Q: The target is a lysozyme inhibitor LprI-like N-terminal domain-containing protein from Enterobacterales.

Target sequence: MRRILAVILLYSSFSHSADICHNITTSDQVASCSESKKDLADEYLNKQYSALLSKVNSAYMNDEFLKQEFVKNIKVAQRDWIKFRDSNCQLYSFQIDNKSPAYQTTFNECVAKMSEARGKELAELSGNI

Starting nanobody, numbered sequentially: QVQLQESGGGLVQAGGSLRLSCAASGSIGYITAMGWYRQAPGKQRELVAAILDNGKTNYANSVKGRFTISRDNAANTVYLQMNSLKPEDTAVYYCNVLIDTAFTGEYDYWGQGTQVTVSS

Backbone model:
Amino acid sequence: MRRILAVILLYSSFSHSADICHNITTSDQVASCSESKKDLADEYLNKQYSALLSKVNSAYMNDEFLKQEFVKNIKVAQRDWIKFRDSNCQLYSFQIDNKSPAYQTTFNECVAKMSEARGKELAELSGNI
Amino acid sequence: QVQLQESGGGLVQAGGSLRLSCAASGSIGYITAMGWYRQAPGKQRELVAAILDNGKTNYANSVKGRFTISRDNAANTVYLQMNSLKPEDTAVYYCNVLIDTAFTGEYDYWGQGTQVTVSS
């Protein structure tokens, strides 16, 4: 009798992996899907940022001063870029009713596009080291 | 969101050993430093040991030669091997992880703390 309950729990875990971007029919579902796309692009950006810092740390292991300067420049550039991304995406969303799902969709898609492009820029920089 | 999971605390006799571990999970960026702090009742939180991304370590004088910090970068986990434990090592031990993300820059994350009690 107790073994039947374990099967039900495994089924529930599997349904969580369903793509939220499947079978979209409402504006709320479009907005939720856009948040998933933003999260994936941000995960990619963070992965490329971490990979760049790791590459500098290993490639400059014998020159601590130049390593620290390179890392400092990377951090400053990234902090400035984040501020620009968020302001730019607010600009793209400005004319949309901020109580509508379309506001969130427009903002999230702008963030997703910019974050993916930035991740590729950081990957290219890492490849040139 | 970054989550820290601490383990390995407990009660041990003087002269005994414990191994603390702290695993970081979630949206982890680049881990620049990992370490352990401790706080005994009525005292300020103090650094016990730290390990940097370049492998350099730093120990409180009171634990040198008895404690060893290490990290597993693939598992995003820091360990504290505590040997030759003394009653004065009794404290709540806190994991501390310094993380640099693409979004927020460097930020400290703290565990909930794990109790270490050394009986005489």

A: All structures and binding effects here are computed predictions, not measurements.

Q: How does changing the binder's Ile28 to Leu, Gly105 to Phe and Glu106 to Asp alter recognition of the target?

A: Predicted recognition improves, and this becomes the working design. In CDR3, Gly105 has no lasting contact, whereas Phe105 lies against target Tyr49, Gln78, Arg79 and Ile82. Leu28 in CDR1 keeps the backbone hydrogen bond to target Asn46, and Asp106 keeps the salt bridge to target Lys75. Binder Asp100 loses hold of target Tyr49, and binder Ala102 stops packing against target Gln78. Burying the new ring plausibly outweighs those losses, though its effect is not isolated.

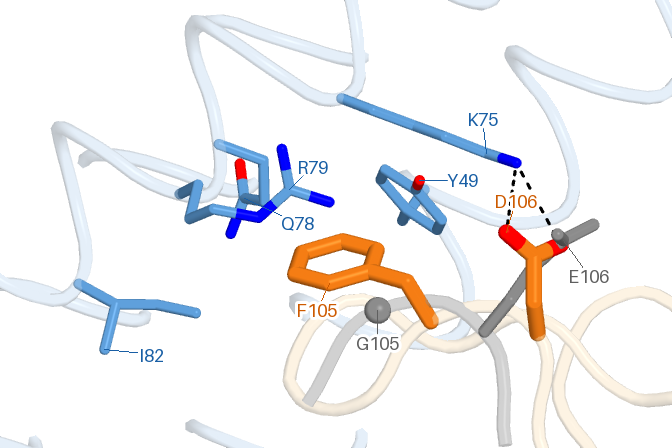
Gly105 to Phe and Glu106 to Asp, with old side chains gray, new ones orange, and target Tyr49, Lys75, Gln78, Arg79 and Ile82 blue. These views use one predicted model apiece and draw its polar contacts as dashes; some don't hold up in repeat predictions, and the text doesn't count them.

Q: Would the variant with Lys56 to Arg and Ala102 to Pro be expected to bind less well than the working design?

A: No, better binding is predicted, and both substitutions carry forward. Position 56 in CDR2 makes no steady contact either way. Pro102 keeps alanine's packing against target Leu45, Asn46 and Tyr49 and adds Gln78, retaining the backbone hydrogen bond to Gln78 but losing that to Asn46. Binder Asp100 regains target Tyr49, while Phe105 trades that residue for target Lys75. Proline may help by stiffening the loop.

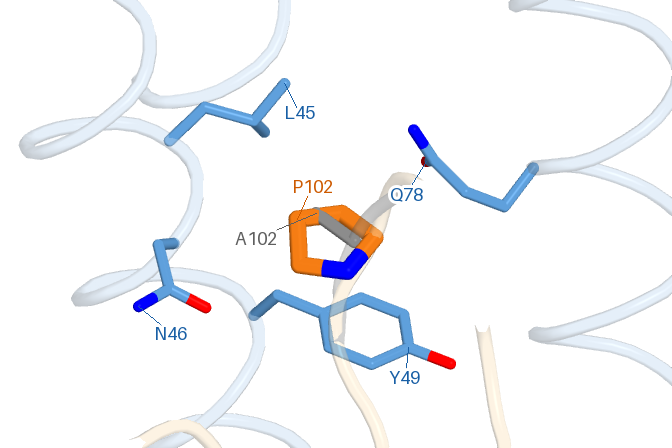
Ala102 to Pro beside target Leu45, Asn46, Tyr49 and Gln78.

Q: Do Asp53 to Gly, Asn54 to Tyr and Pro102 to Arg tend to improve or spoil binding?

A: They are predicted to spoil it badly. No reliable pose emerges, so explanations rest on the old contacts. In CDR2, Asp53 touches target Asn57 and pairs with target Lys67, while Asn54 hydrogen-bonds to target Glu64. Glycine cannot form that salt bridge, and arginine may crowd proline's site.

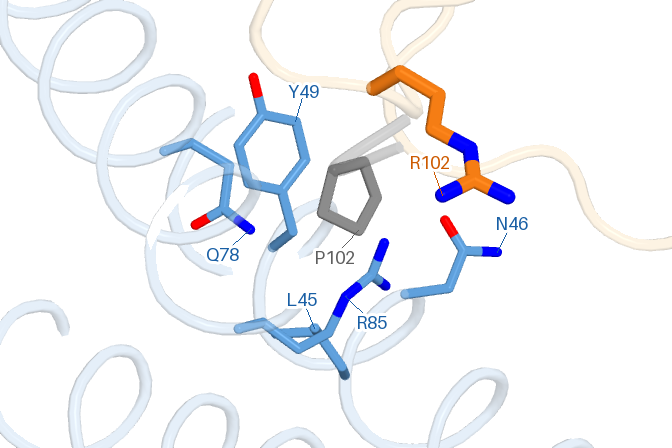
Pro102 to Arg, overlaid on the earlier pose, near target Leu45, Tyr49 and Arg85.

Q: Is the binder worse than the working design after Pro102 to Thr, Phe105 to Ile and Asp106 to Ile?

A: Yes, its modelled binding is far worse, and its placement uncertain. The variant gives up proline's rigidity, the ring against target Arg79 and Ile82, and a charge paired with target Lys75. Any of these could matter.

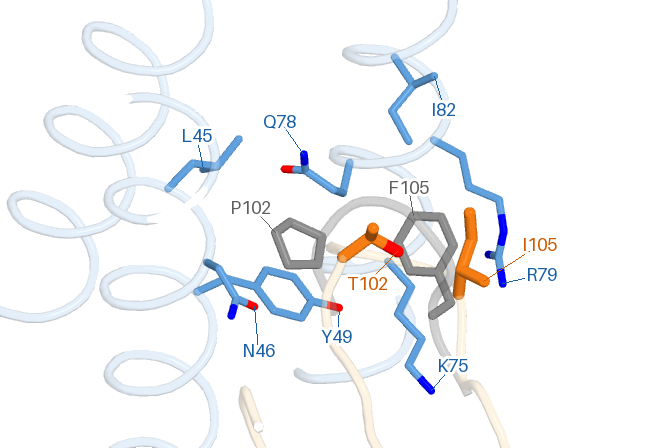
Phe105 to Ile and Pro102 to Thr on the earlier pose, near target Tyr49, Gln78 and Ile82.

Q: What do Gly29 to Lys, Tyr30 to Leu and Asp100 to Asn do to recognition?

A: Predicted recognition worsens sharply, leaving no dependable pose. In CDR1, Gly29 only grazes the target, but Tyr30 rests on target Ser50, Leu53 and Ser54. Leucine may cover that helical surface poorly, and neutral asparagine cannot keep Asp100's salt bridge to target Lys75.

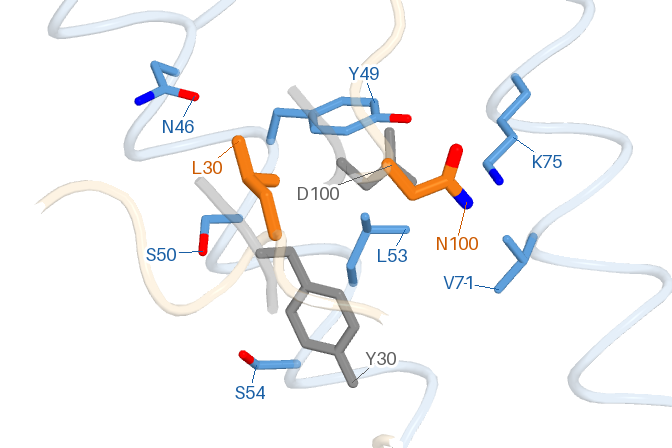
Asp100 to Asn and Tyr30 to Leu on the earlier pose, near target Tyr49, Leu53 and Lys75.

Q: Is binding expected to weaken with Tyr30 to Lys, Thr101 to Met and Phe103 to Ile?

A: Yes, predicted binding is much weaker, with the new contacts unresolved. Binder Thr101 merely brushes the target, whereas Phe103 sits against target Asp42 and Leu45. Losing the flat rings at 30 and 103 may undermine packing in both CDR1 and CDR3.

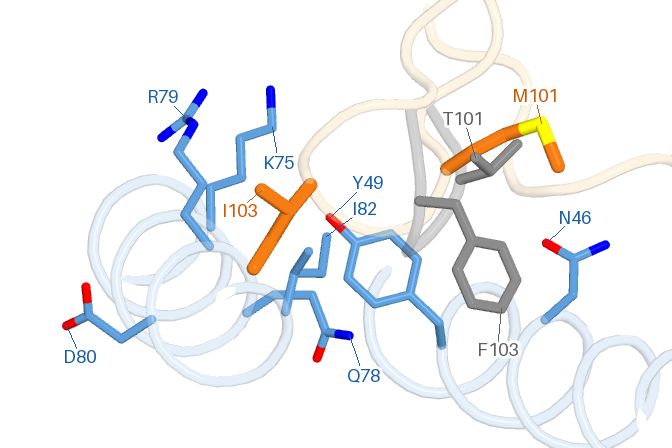
Phe103 to Ile and Thr101 to Met on the earlier pose, near target Asn46, Tyr49 and Ile82.

Q: Do Ser27 to Thr, Gly29 to Phe and Phe103 to Leu help or harm binding?

A: They harm it greatly in the prediction, which finds no convincing pose. Binder Ser27 and Gly29 both skim target Asn46. A ring at 29 may lack room, and leucine, though hydrophobic, may not reproduce Phe103's fit against target Leu45.

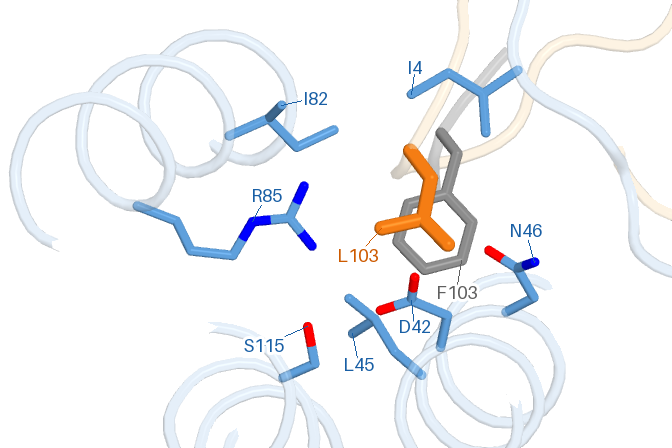
Phe103 to Leu with target Asp42, Leu45, Asn46 and Ile82.

Q: Is it a worse binder after Thr32 to Val, Leu98 to Lys and Asp108 to Asn?

A: No, it is predicted to bind better and becomes the working design. Neither position 32 in CDR1 nor 98 and 108 in CDR3 steadily touch the target, before or after. Elsewhere, binder Tyr30 gains a backbone hydrogen bond to target Ser50, and target Tyr49 meets binder Phe105 while losing binder Asp100. The loops may settle differently, but the contacts do not establish why.

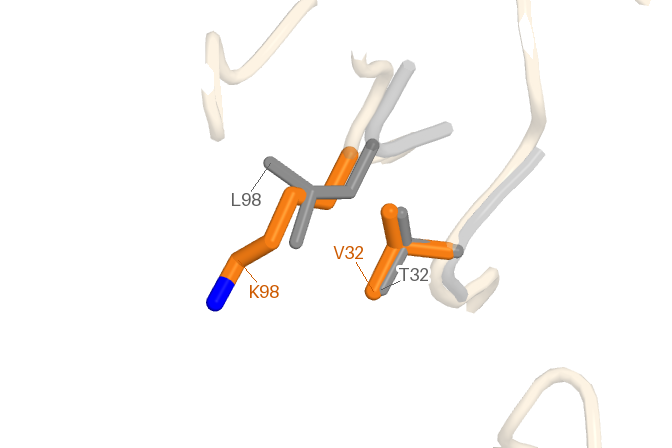
Thr32 to Val and Leu98 to Lys, with no target residue close enough to draw.

Q: How does recognition respond to Gly29 to Leu and Phe105 to Val?

A: Computed recognition becomes far worse, with no trustworthy placement. Phe105 spans target Tyr49, Lys75, Gln78, Arg79 and Ile82, probably beyond valine's reach. Leucine at 29 could also strain a backbone shape that glycine allows.

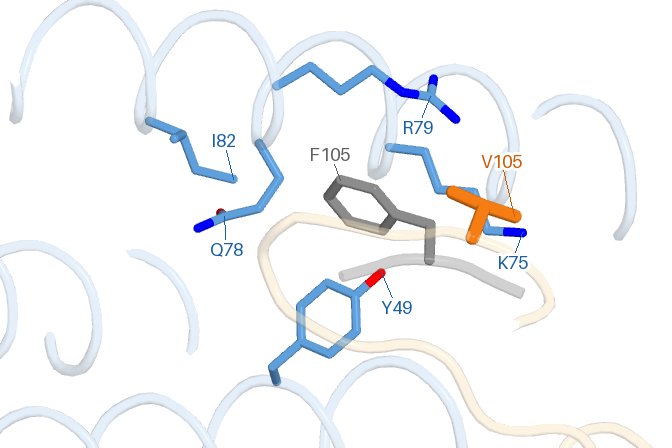
Phe105 to Val on the earlier pose, near target Tyr49, Arg79 and Ile82.

Q: Would Tyr30 to Arg with Asp100 to Gln be expected to weaken binding?

A: Yes, a large loss is expected, and the pose is unclear. Arginine may fit poorly where tyrosine covers target Leu53, while glutamine offers target Lys75 no opposing charge.

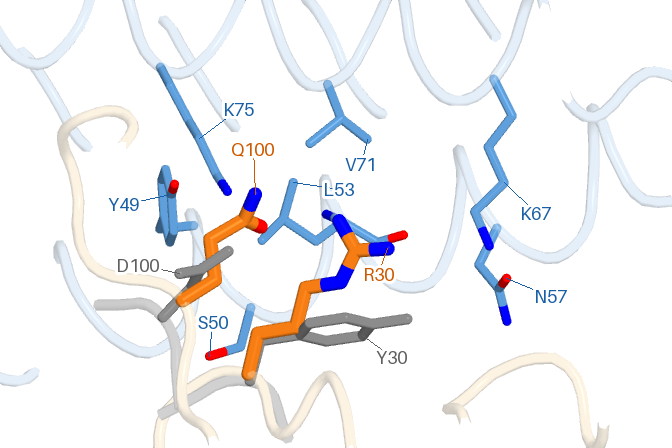
Tyr30 to Arg and Asp100 to Gln on the earlier pose, near target Ser50, Leu53 and Lys75.

Q: Is binding improved or spoiled by Gly29 to Ser, Tyr30 to His and Phe103 to Ile?

A: Predicted binding is severely spoiled, and new contacts cannot be assigned. Histidine offers target Leu53 a smaller, more polar ring than tyrosine, and branched isoleucine may not match phenylalanine against target Asp42 and Leu45.

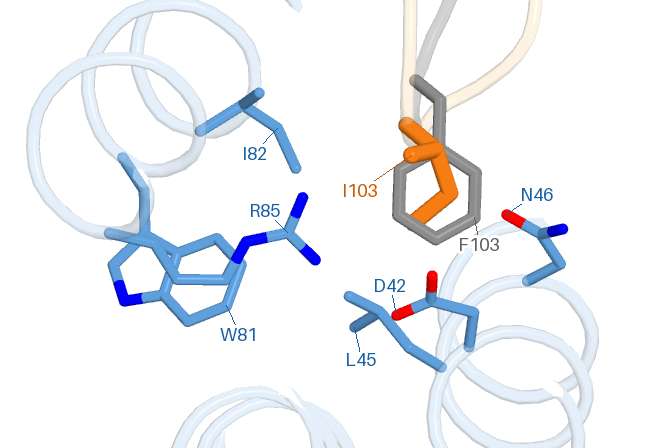
Phe103 to Ile with target Asp42, Leu45, Trp81 and Ile82.

Q: Does the binder fare worse with Gly29 to Leu, Asp100 to Tyr and Pro102 to Leu?

A: Yes, modelled binding is much worse, without a settled pose. Each substitution adds bulk near the target. Tyrosine also removes a charge facing target Lys75, and leucine may overfill proline's place beside target Tyr49.

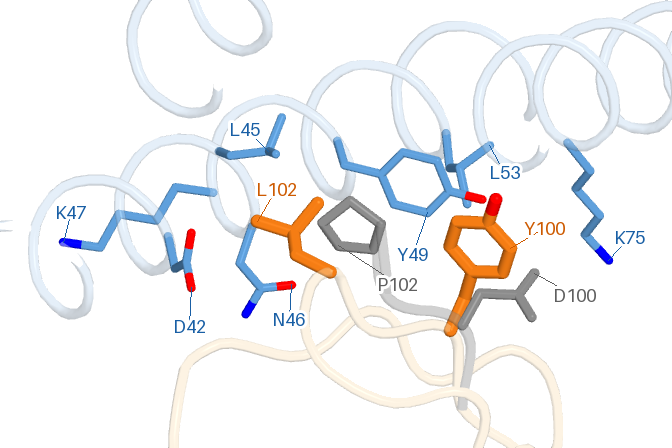
Pro102 to Leu and Asp100 to Tyr on the earlier pose, near target Leu45, Tyr49 and Lys75.

Q: How do Asp53 to Tyr, Asp100 to Thr and Phe105 to Ala affect recognition?

A: Predicted recognition falls steeply, and no clear arrangement emerges. The aspartates that pair with target Lys67 and Lys75 are gone, and alanine's methyl group is unlikely to replace Phe105's broad packing.

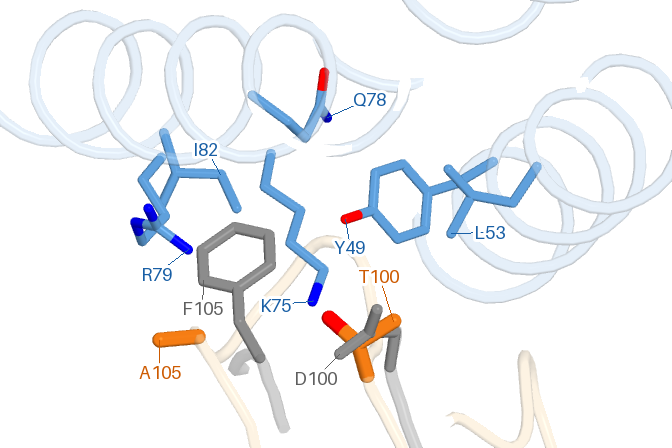
Phe105 to Ala and Asp100 to Thr with target Tyr49, Lys75 and Ile82.

Q: Would binding be expected to suffer after Tyr30 to Asp, Pro102 to Trp and Phe103 to Met?

A: Yes, computed binding is far poorer, with the geometry in doubt. Aspartate would put charge where tyrosine covers hydrophobic target Leu53. Tryptophan may be too large for proline's site, and flexible methionine may sit less firmly than phenylalanine on target Leu45.

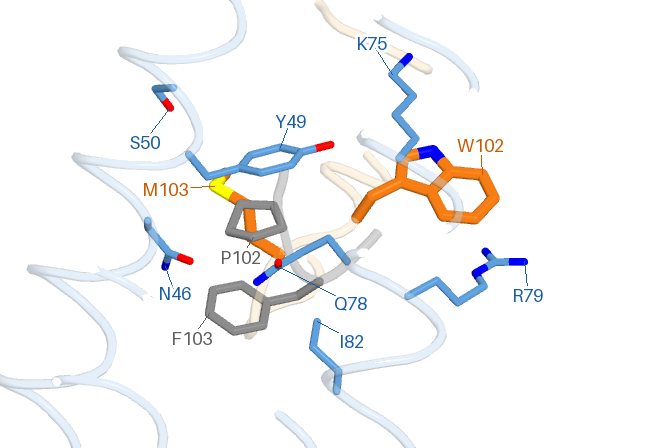
Pro102 to Trp and Phe103 to Met with target Asn46, Tyr49 and Gln78.

Q: Do Gly29 to Leu, Tyr30 to Ile and Phe105 to Tyr tend to strengthen or weaken modelled binding?

A: They are predicted to weaken it greatly, leaving no credible pose. Tyrosine keeps the ring at 105 but adds a hydroxyl that may be costly to bury. Crowding at 29, or losing Tyr30's fit against target Ser50, Leu53 and Ser54, could equally be responsible.

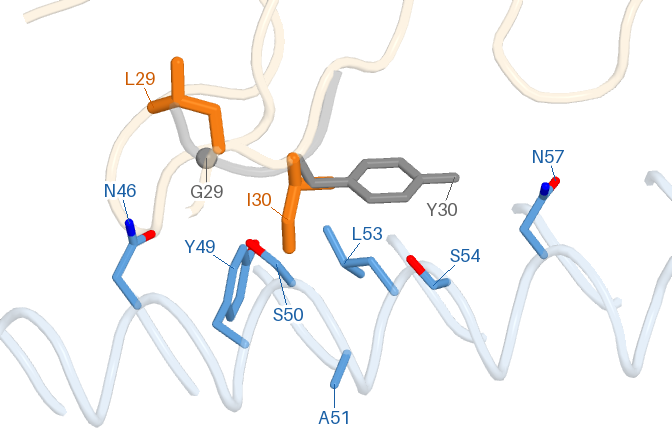
Tyr30 to Ile and Gly29 to Leu on the earlier pose, near target Ser50, Leu53 and Ser54.

Q: Which design is best overall?

A: The one combining Ile28 to Leu, Thr32 to Val, Lys56 to Arg, Leu98 to Lys, Ala102 to Pro, Gly105 to Phe, Glu106 to Asp and Asp108 to Asn. It is predicted to bind far better than the start, with a confidently modelled interface.

Its sequence: QVQLQESGGGLVQAGGSLRLSCAASGSLGYIVAMGWYRQAPGKQRELVAAILDNGRTNYANSVKGRFTISRDNAANTVYLQMNSLKPEDTAVYYCNVKIDTPFTFDYNYWGQGTQVTVSS

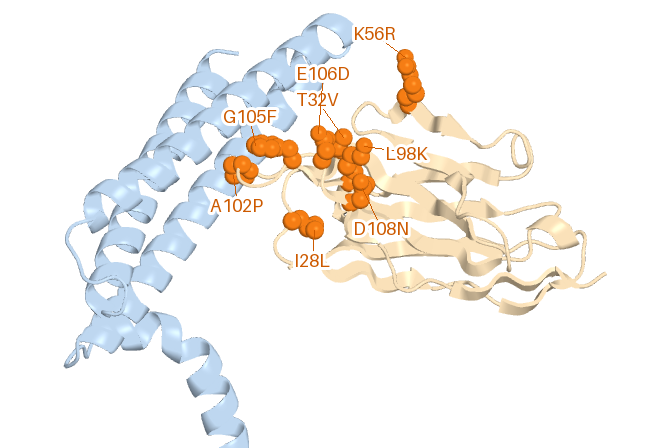
The final complex, with the target pale blue, the binder pale orange and side chains differing from the start as orange spheres.

Q: What does this target want from a binder?

A: The predictions favor rings against its helices: Tyr30 on target Ser50, Leu53 and Ser54, Phe103 on target Asp42 and Leu45, and Phe105 across target Tyr49, Lys75, Gln78, Arg79 and Ile82, with compact Pro102 alongside. They also favor acidic side chains facing its lysines, Asp53 for target Lys67 and Asp100 and Asp106 for target Lys75, plus hydrogen bonds from Asn54 to target Glu64 and from Leu28's backbone to target Asn46.

They disfavor variants that replace those rings, remove those charges, enlarge Gly29 or put bulk at 102, while leaving room for gains at loop positions outside the interface. Because the substitutions always come in groups, each position's preference remains an inference.